# Reading the interface between a minibinder and an RNA methyltransferase

A methionine sits in a loop of this target, next to a proline, offering its flexible, oily side chain to a partner. The protein is ribosomal RNA large subunit methyltransferase H from Verrucomicrobiota, and the partner is a 90-residue minibinder with four helices.

Target sequence: MATKIIAVGKMKCAELKSLCAEYAKRLSRYGGVEVAEVRDAGAEAEADAILAKLANFKGRVYAMSEEGILMGSREFSRALEADLQRGGSAFAIGGPYGLSDRVRARADVVMSMSPMTFTHEFARAVLLEQIYRAKTISANAGYHH

Starting binder: SVRGLLRIFIEEAEEFKRRHPDISREDRAFFLIYYMMMVADPELDPVELTPEEQRLAEEALEYLLRLFGFSREEFDRLYEAEAKDRRAGR

In silico complex, binder last:
């Protein structure tokens, strides 16, 4: 699996769930994506669960935060391509109150998708779109409709 | 449903503006660009819209533009600059 997403909380919104599923379906041709949900159970329990899911992960870990670095689509595409050579990419997305410092300390990169703070369900959909876009750039296949 | 999805984007925009009344023009533009790319731009969105659904998406865009203080002309210029790189897959 080229990409892993570890997200705090359940996707409650049916429309956002469907949108995420469509992006995940499209990503299947680019090494796929695995989405794992951890319980929204307070900062320490969330950190324990996220870190457990990363325990044997050898690739590059991104912690999503509004305070993180911004990458343009081409820069992000190059990063994900490089990650494939080193075990793939994993993204941690916090719940309403963000990620704990323990998770940020584990991450190789603290990254932002935008200067705006999105709700956590909406942020998951945006992340999937950004990953999909980066993968289409890397493929250099140039699917244009 | 497409109506449900449009409602979600509108509610996200309203909540964001409520929490961040002094948001920069650039931050407002990012939200509108994501709206286009995920829902309303038939070249990029993941779901094909019927003609009726496209009209609803356009009406939602007009509302979002008013909410965030953009004219349609202003936004079209900003979006085309951003979308050119993303469509190209470039």
């Amino acid at each position: 699996m080229a990409t892993k997403i570890i997200a705090v909380g359940k996707m409650k919104c049916a429309e956002l769930k469907s949108l995420c599923a469509e992006y995940a379906k499209r990503l299947s041709r680019y090494g796929g994506v695995e989405v794992a949900e951890v319980r929204d159970a307070g900062a320490e329990a969330e950190a324990d669960a996220i870190l457990a899911k990363l325990a044997n992960f050898k690739g590059r870990v991104y912690a999503m935060s509004e305070e993180g670095i911004l990458m343009g689509s081409r820069e992000f595409s190059r990063a994900l391509e490089a990650d494939l050579q080193r075990g793939g990419s994993a993204f941690a997305i916090g719940g309403p109150y963000g990620l704990s410092d323990r998770v940020r300390a584990r991450a190789d990169v603290v990254m932002s998708m935008s200067p705006m703070t999105f709700t956590h369900e909406f942020a998951r959909a945006v992340l999937l779109e950004q990953i999909y876009r980066a993968k289409t750039i890397s493929a250099n296949a140039g699917y244009h409709h | 449903s497409v109506r449900g999805l449009l409602r979600i984007f509108i509610e996200e925009a309203e909540e964001f503006k409520r929490r961040h009344p002094d948001i920069s023009r650039e931050d407002r533009a990012f939200f509108l660009i994501y709206y286009m790319m995920m829902v309303a731009d038939p070249e990029l969105d993941p779901v094909e819209l019927t003609p009726e659904e496209q009209r609803l998406a356009e009406e939602a865009l007009e509302y979002l533009l008013r909410l965030f203080g953009f004219s349609r002309e202003e936004f079209d210029r900003l979006y085309e600059a951003e979308a050119k790189d993303r469509r190209a897959g470039r």

Nothing here rests on a binding experiment: structures and outcomes alike are computed.

That methionine is the target's M116. In the starting model, binder helix 1 runs past target E15, F122 and T119 to reach it, while helix 2 stretches from the same loop to target V126 and E129. Each mutant below carries one replacement in the binder and is compared with the parent, meaning the best design so far.

## 1. L5E

Binder L5, in helix 1, rests against target E15. The way I see it, L5E is a large loss for predicted binding.

The mutant has no reliable placement on the target, so its contacts can't be read. A plausible cause is that glutamate removes a nonpolar surface and brings a negative charge up to another one. The starting design remains the parent.

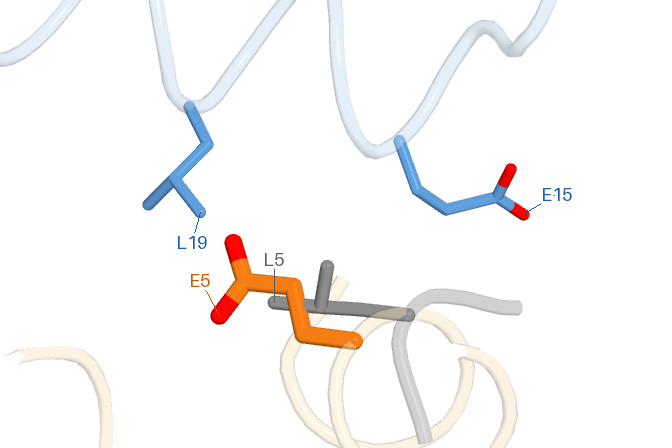
L5E near target E15 and L19, with the old side chain in gray, the new one in orange and target residues in blue. Throughout, dashed lines are the polar contacts of just the one model drawn; the text follows the consensus of the predictions, so the two can differ.

## 2. F9H

One turn along helix 1, binder F9 leans on the ring of target F122. With F9H, the modelled binder appears to hold the target far less tightly.

Again, no dependable bound arrangement emerges. Histidine keeps a ring but is smaller and much more polar, which suggests that this contact depends on hydrophobic surface. F9 stays.

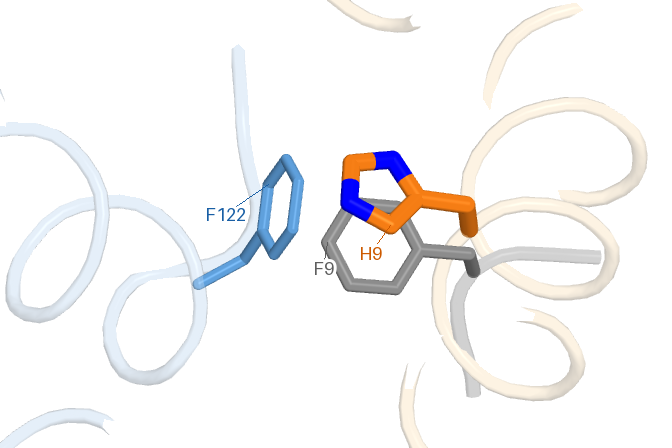
F9H beside target F122.

## 3. F16A

Binder F16, further along helix 1, lies against target M116. Relative to the parent, F16A is predicted to strengthen the association.

Alanine only grazes the methionine, but binder I23 now settles against it, and binder E82 gains a hydrogen bond to target S73. Perhaps the bulky ring keeps the surrounding surfaces from seating well. F16A is carried forward in the new parent.

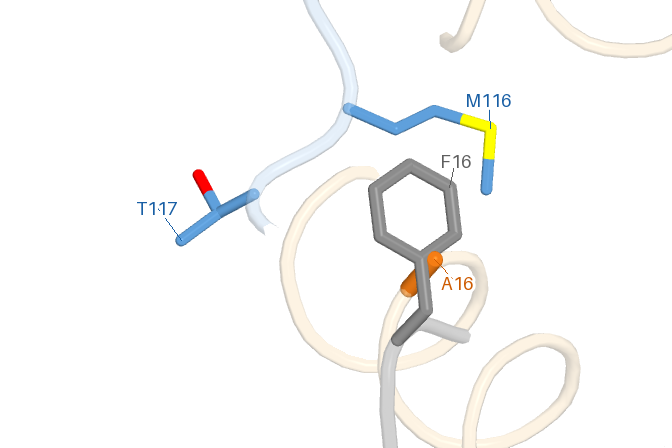
F16A with target M116 and T117.

## 4. R87K

Binder R87, in helix 4, makes no lasting contact with the target. For the R87K mutant, computed affinity roughly matches the parent's.

Lysine finds no steady partner either. It preserves the positive charge, so the target probably sees little difference. The parent keeps its arginine.

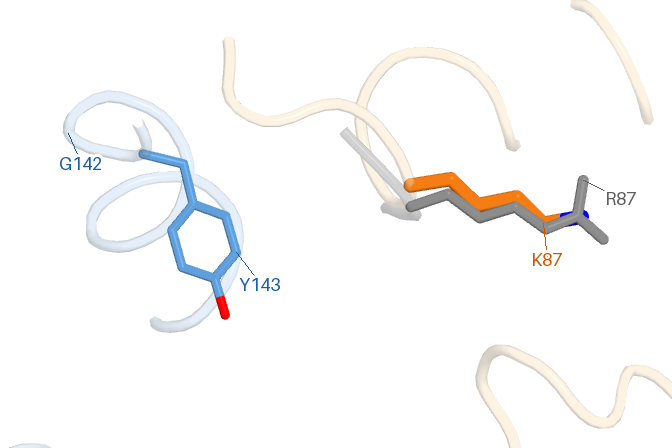
R87K with target G142 and Y143.

## 5. R90K

R90 ends the binder chain and has no stable hold on the target. The replacement is R90K, and the prediction is essentially unchanged binding.

The lysine is just as unengaged, as one might expect of a conservative swap at the tip of a chain. It is not kept.

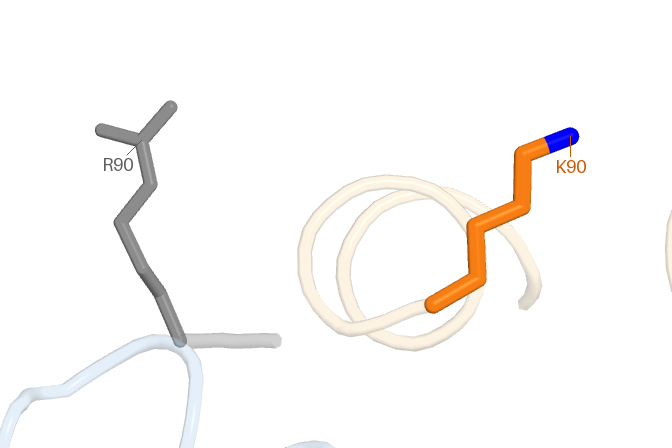
R90K, with the old binder laid onto the new pose and no target residue close enough to draw.

## 6. K17A

Binder K17 belongs to helix 1 but does not consistently touch the target. With K17A in place, the binder appears to match the parent in predicted binding.

Alanine makes no steady contact either. Even on an interface helix, a side chain can apparently lose its length and charge at little cost. The parent is unchanged.

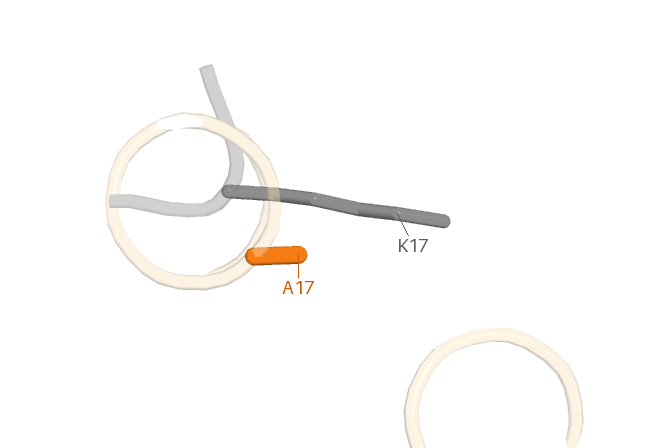
K17A, with no target residue near enough to show.

## 7. I23Y

Binder I23, in the loop between helices 1 and 2, touches target M116. As I read the prediction, I23Y is a non-event for binding.

The tyrosine keeps that contact and adds a hydrogen bond to the backbone of target T117. The bond may simply repay the cost of taking polar groups out of water. Isoleucine stays.

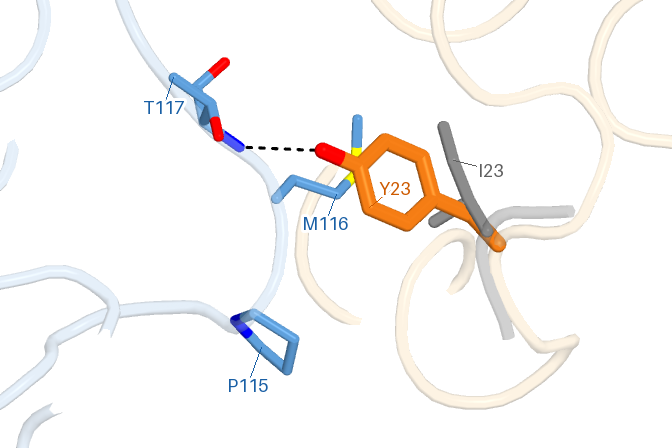
I23Y alongside target P115, M116 and T117.

## 8. M38H

Binder M38, in helix 2, nestles among target L19, Y23, A125, V126 and E129. With M38H, the binder is expected to grip the target much less tightly.

Histidine still touches target L19, Y23 and E129, and hydrogen-bonds to that tyrosine, but loses A125 and V126. The pose shifts. Binder E12 picks up target F118, while binder Y34 loses its hydrogen bond to the target's M113 backbone and its contacts with F118 and Q130. A rigid, polar ring seems unable to fill a largely nonpolar hollow as methionine does. M38 is retained.

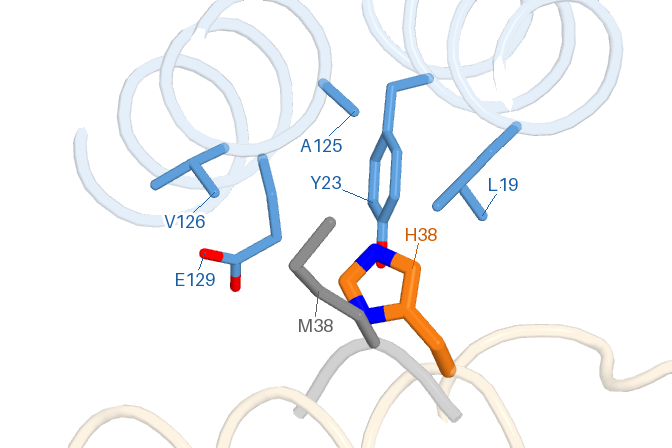
M38H among target L19, Y23, A125, V126 and E129.

## 9. E62D

Binder E62 sits in helix 3 without a regular partner on the target. The E62D mutant has about the same predicted affinity as the parent.

Aspartate also stays out of the interface, so carrying the same charge on a shorter side chain probably matters little. The replacement is set aside.

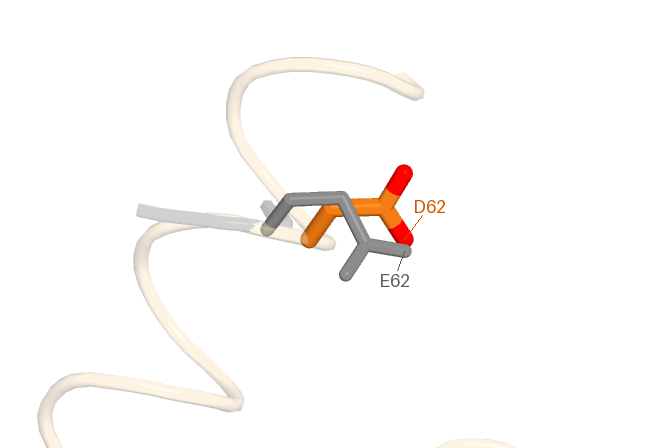
E62D, with no target residue within drawing distance.

## 10. R90L

Back at the binder's terminus, R90 has no persistent target contact to give up. For R90L, the computed verdict is binding on a par with the parent.

Leucine establishes none either. Since lysine and leucine both pass here, the positive charge looks dispensable for binding. The parent keeps R90.

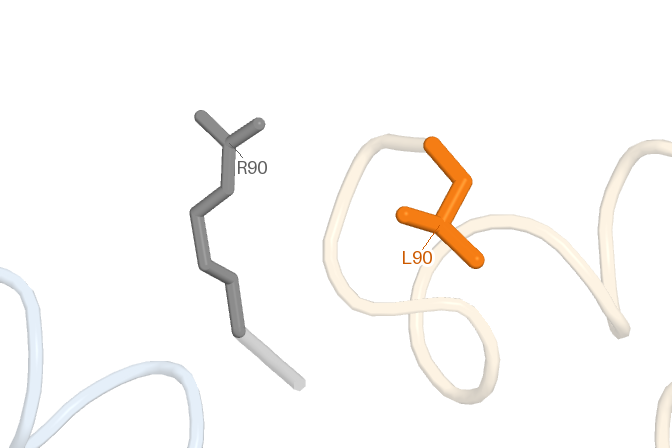
R90L, with the old binder overlaid on the new pose and no target residue close enough to show.

## 11. I23W

This mutant puts tryptophan in place of binder I23, the loop residue resting on target M116. With I23W in place, the binder is predicted to underperform the parent.

Tryptophan still touches the methionine, but the hydrogen bond from binder E82 to target S73 disappears. Tyrosine is tolerated here, so the trouble may be the extra bulk of the double ring nudging the binder. I23W is dropped.

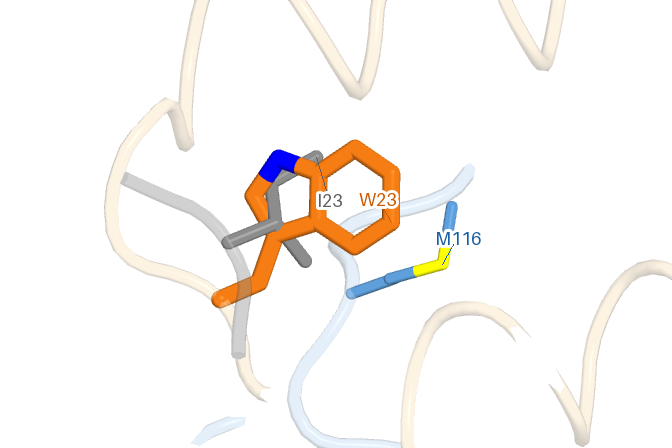
I23W next to target M116.

## 12. E43F

Binder E43, in the loop after helix 2, does not steadily engage the target. To my eye, E43F makes no real difference to predicted binding.

Phenylalanine gains no lasting contact. An added hydrophobic group presumably helps only when it has a surface to lie against. The parent stands.

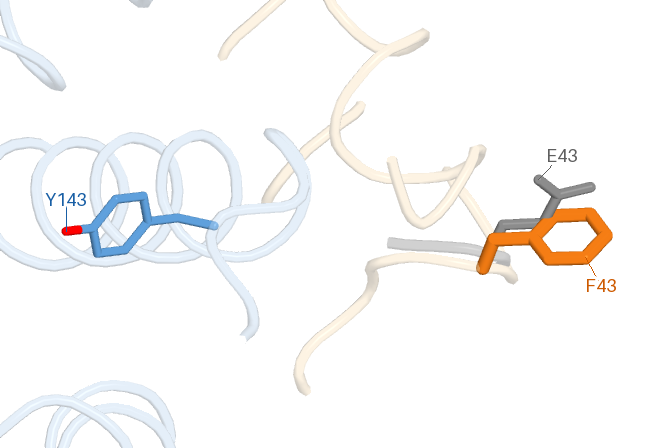
E43F with target Y143.

## 13. F31Y

Binder F31, in helix 2, meets target M116, F118 and F122. With F31Y, the modelled binder appears to bind about as tightly as before.

Tyrosine keeps the same partners, suggesting that the ring does the work and the hydroxyl is tolerated. Elsewhere, binder E82 gains packing and a backbone hydrogen bond with target R133, and binder R86 touches target Y132, without evident benefit. F31 stays.

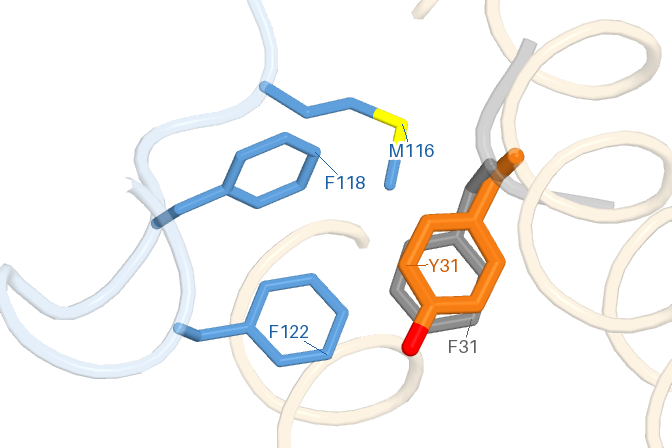
F31Y with target M116, F118 and F122.

## 14. F30R

Binder F30, in helix 2, touches target P115 in the starting design but has no steady contact in the current parent. Relative to that parent, F30R greatly strengthens the computed association.

Arginine lies against target L70, while the hydrogen bonds from the binder's D45 backbone to target R26 and from binder E82 to target S73 are lost. These contacts don't explain so large a gain. Possibly a long side chain with a water-friendly tip suits this spot better than an idle aromatic ring. F30R joins F16A in the parent.

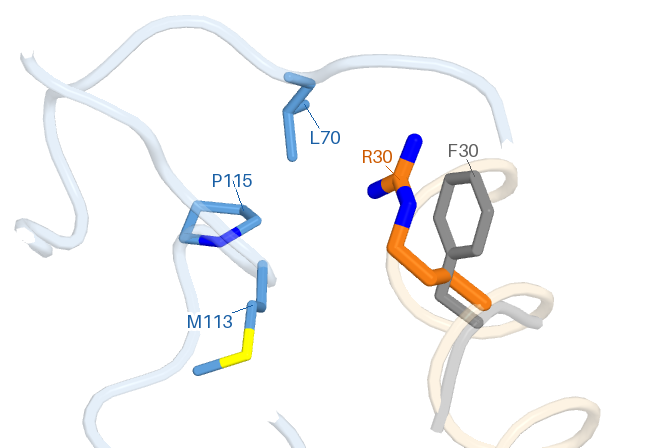
F30R with target L70, M113 and P115.

## 15. R86V

Binder R86, in helix 4, forms a salt bridge with target E129, hydrogen-bonds to T136 and presses against Y132 and R133, close to the latter's positive charge. For the R86V mutant, predicted affinity rises above the parent's.

Valine tucks against target R133 and I137. Target Y23 gains a hydrogen bond with the binder's M37 backbone and contact with binder M38. The binder's D45 backbone regains its bond to target R26, though binder Y34 stops packing against target M113. Relief of charge repulsion, plus a compact nonpolar fit, may outweigh the lost salt bridge. R86V is carried forward too.

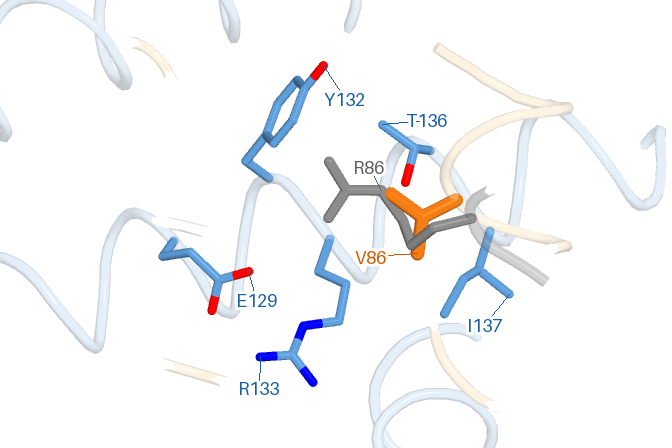
R86V with target E129, Y132, R133, T136 and I137.

## 16. F68K

Binder F68 reaches from helix 3 to target M116. The replacement is F68K, and the prediction is sharply weakened binding.

The mutant cannot be placed on the target with any certainty. Lysine likely brings an unpaired charge into the nonpolar surroundings of the methionine, and might also disturb the binder's own packing. F68 remains.

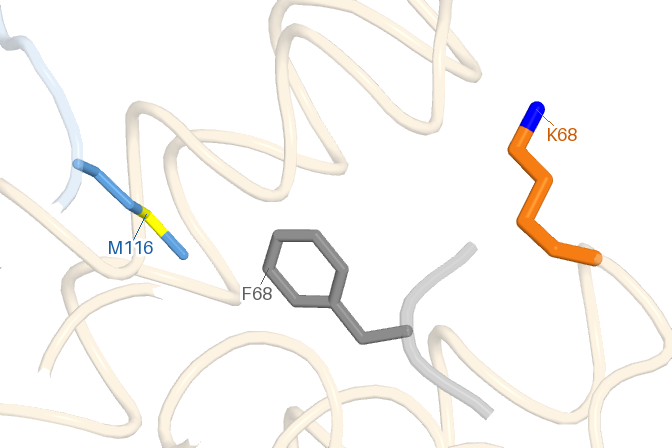
F68K near target M116, with the mutant laid onto the earlier design's pose.

## 17. I23A

In the current parent, the binder's loop residue I23 touches target P115 and M116. With I23A in place, the binder appears to equal the parent in modelled binding.

Alanine keeps only the methionine contact. Binder F68 loses target M116, and the binder's G89 backbone loses its hydrogen bond to target Y30. In exchange, binder I8 meets target E15 and binder H20 bonds to the target's T117 backbone. These shifts may cancel out, and the position seems not to require bulk. The parent keeps I23.

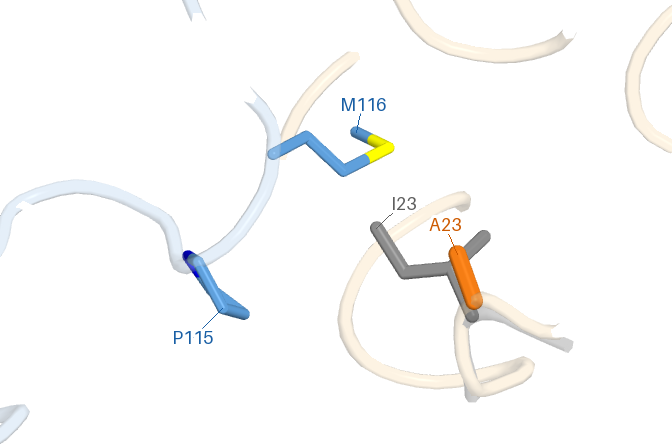
I23A with target P115 and M116.

## 18. F9M

Here methionine replaces binder F9, the helix 1 partner of target F122. As I see it, F9M is neutral for predicted binding.

Methionine maintains that contact. Binder I8 trades target F122 for E15, and binder M38 loses touch with target Y23. Set beside F9H, this suggests that being nonpolar matters more here than having a ring. The replacement is not kept.

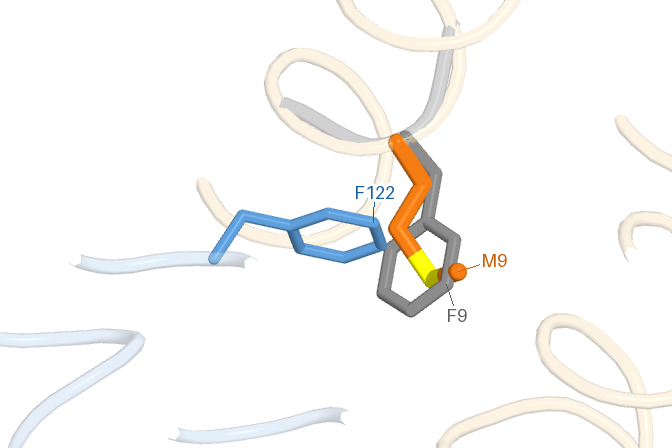
F9M beside target F122.

## The best design and what the target wants

The best design of the series combines F16A, F30R and R86V. It ranks far above the start in predicted binding, and its interface is modelled with confidence.

Final binder: SVRGLLRIFIEEAEEAKRRHPDISREDRARFLIYYMMMVADPELDPVELTPEEQRLAEEALEYLLRLFGFSREEFDRLYEAEAKDVRAGR

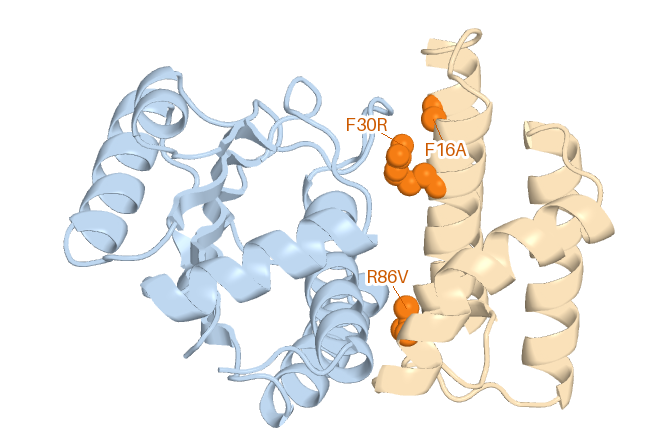
The whole final complex, with the target in pale blue, the binder in pale orange and the side chains that differ from the start as orange spheres.

The predictions favor a hydrophobic center. Binder position 38 suits a flexible, nonpolar methionine among target L19, Y23, A125 and V126. Position 9 takes phenylalanine or methionine against target F122, and position 31 takes phenylalanine or tyrosine against target M116, F118 and F122. Leucine at 5 and phenylalanine at 68 are worth preserving. The polar or charged replacements tried at 5, 9, 38 and 68 all bring large predicted losses.

Around target M116, more bulk is not always welcome. Alanine is preferred to phenylalanine at binder position 16, and position 23 accepts alanine, isoleucine or tyrosine but fares worse with tryptophan. Elsewhere, the models favor arginine over phenylalanine at binder position 30, beside target L70, and valine over arginine at 86, beside the positively charged target R133.

Polar contacts surround this center in the final model. Binder E12 hydrogen-bonds to target T119, binder Y34 to the target's M113 backbone, and the backbone of binder L44 and D45 to target R26. Binder E82 and D85 form salt bridges with target R74. No mutant tests these binder residues directly, so their value is inferred from the structure. The replacements at binder positions 17, 43, 62, 87 and 90, which lack steady contacts, change little.

For a new binder, the predictions favor keeping the central contacts nonpolar, leaving the target's methionine loop some room, and avoiding a positive charge next to target R133.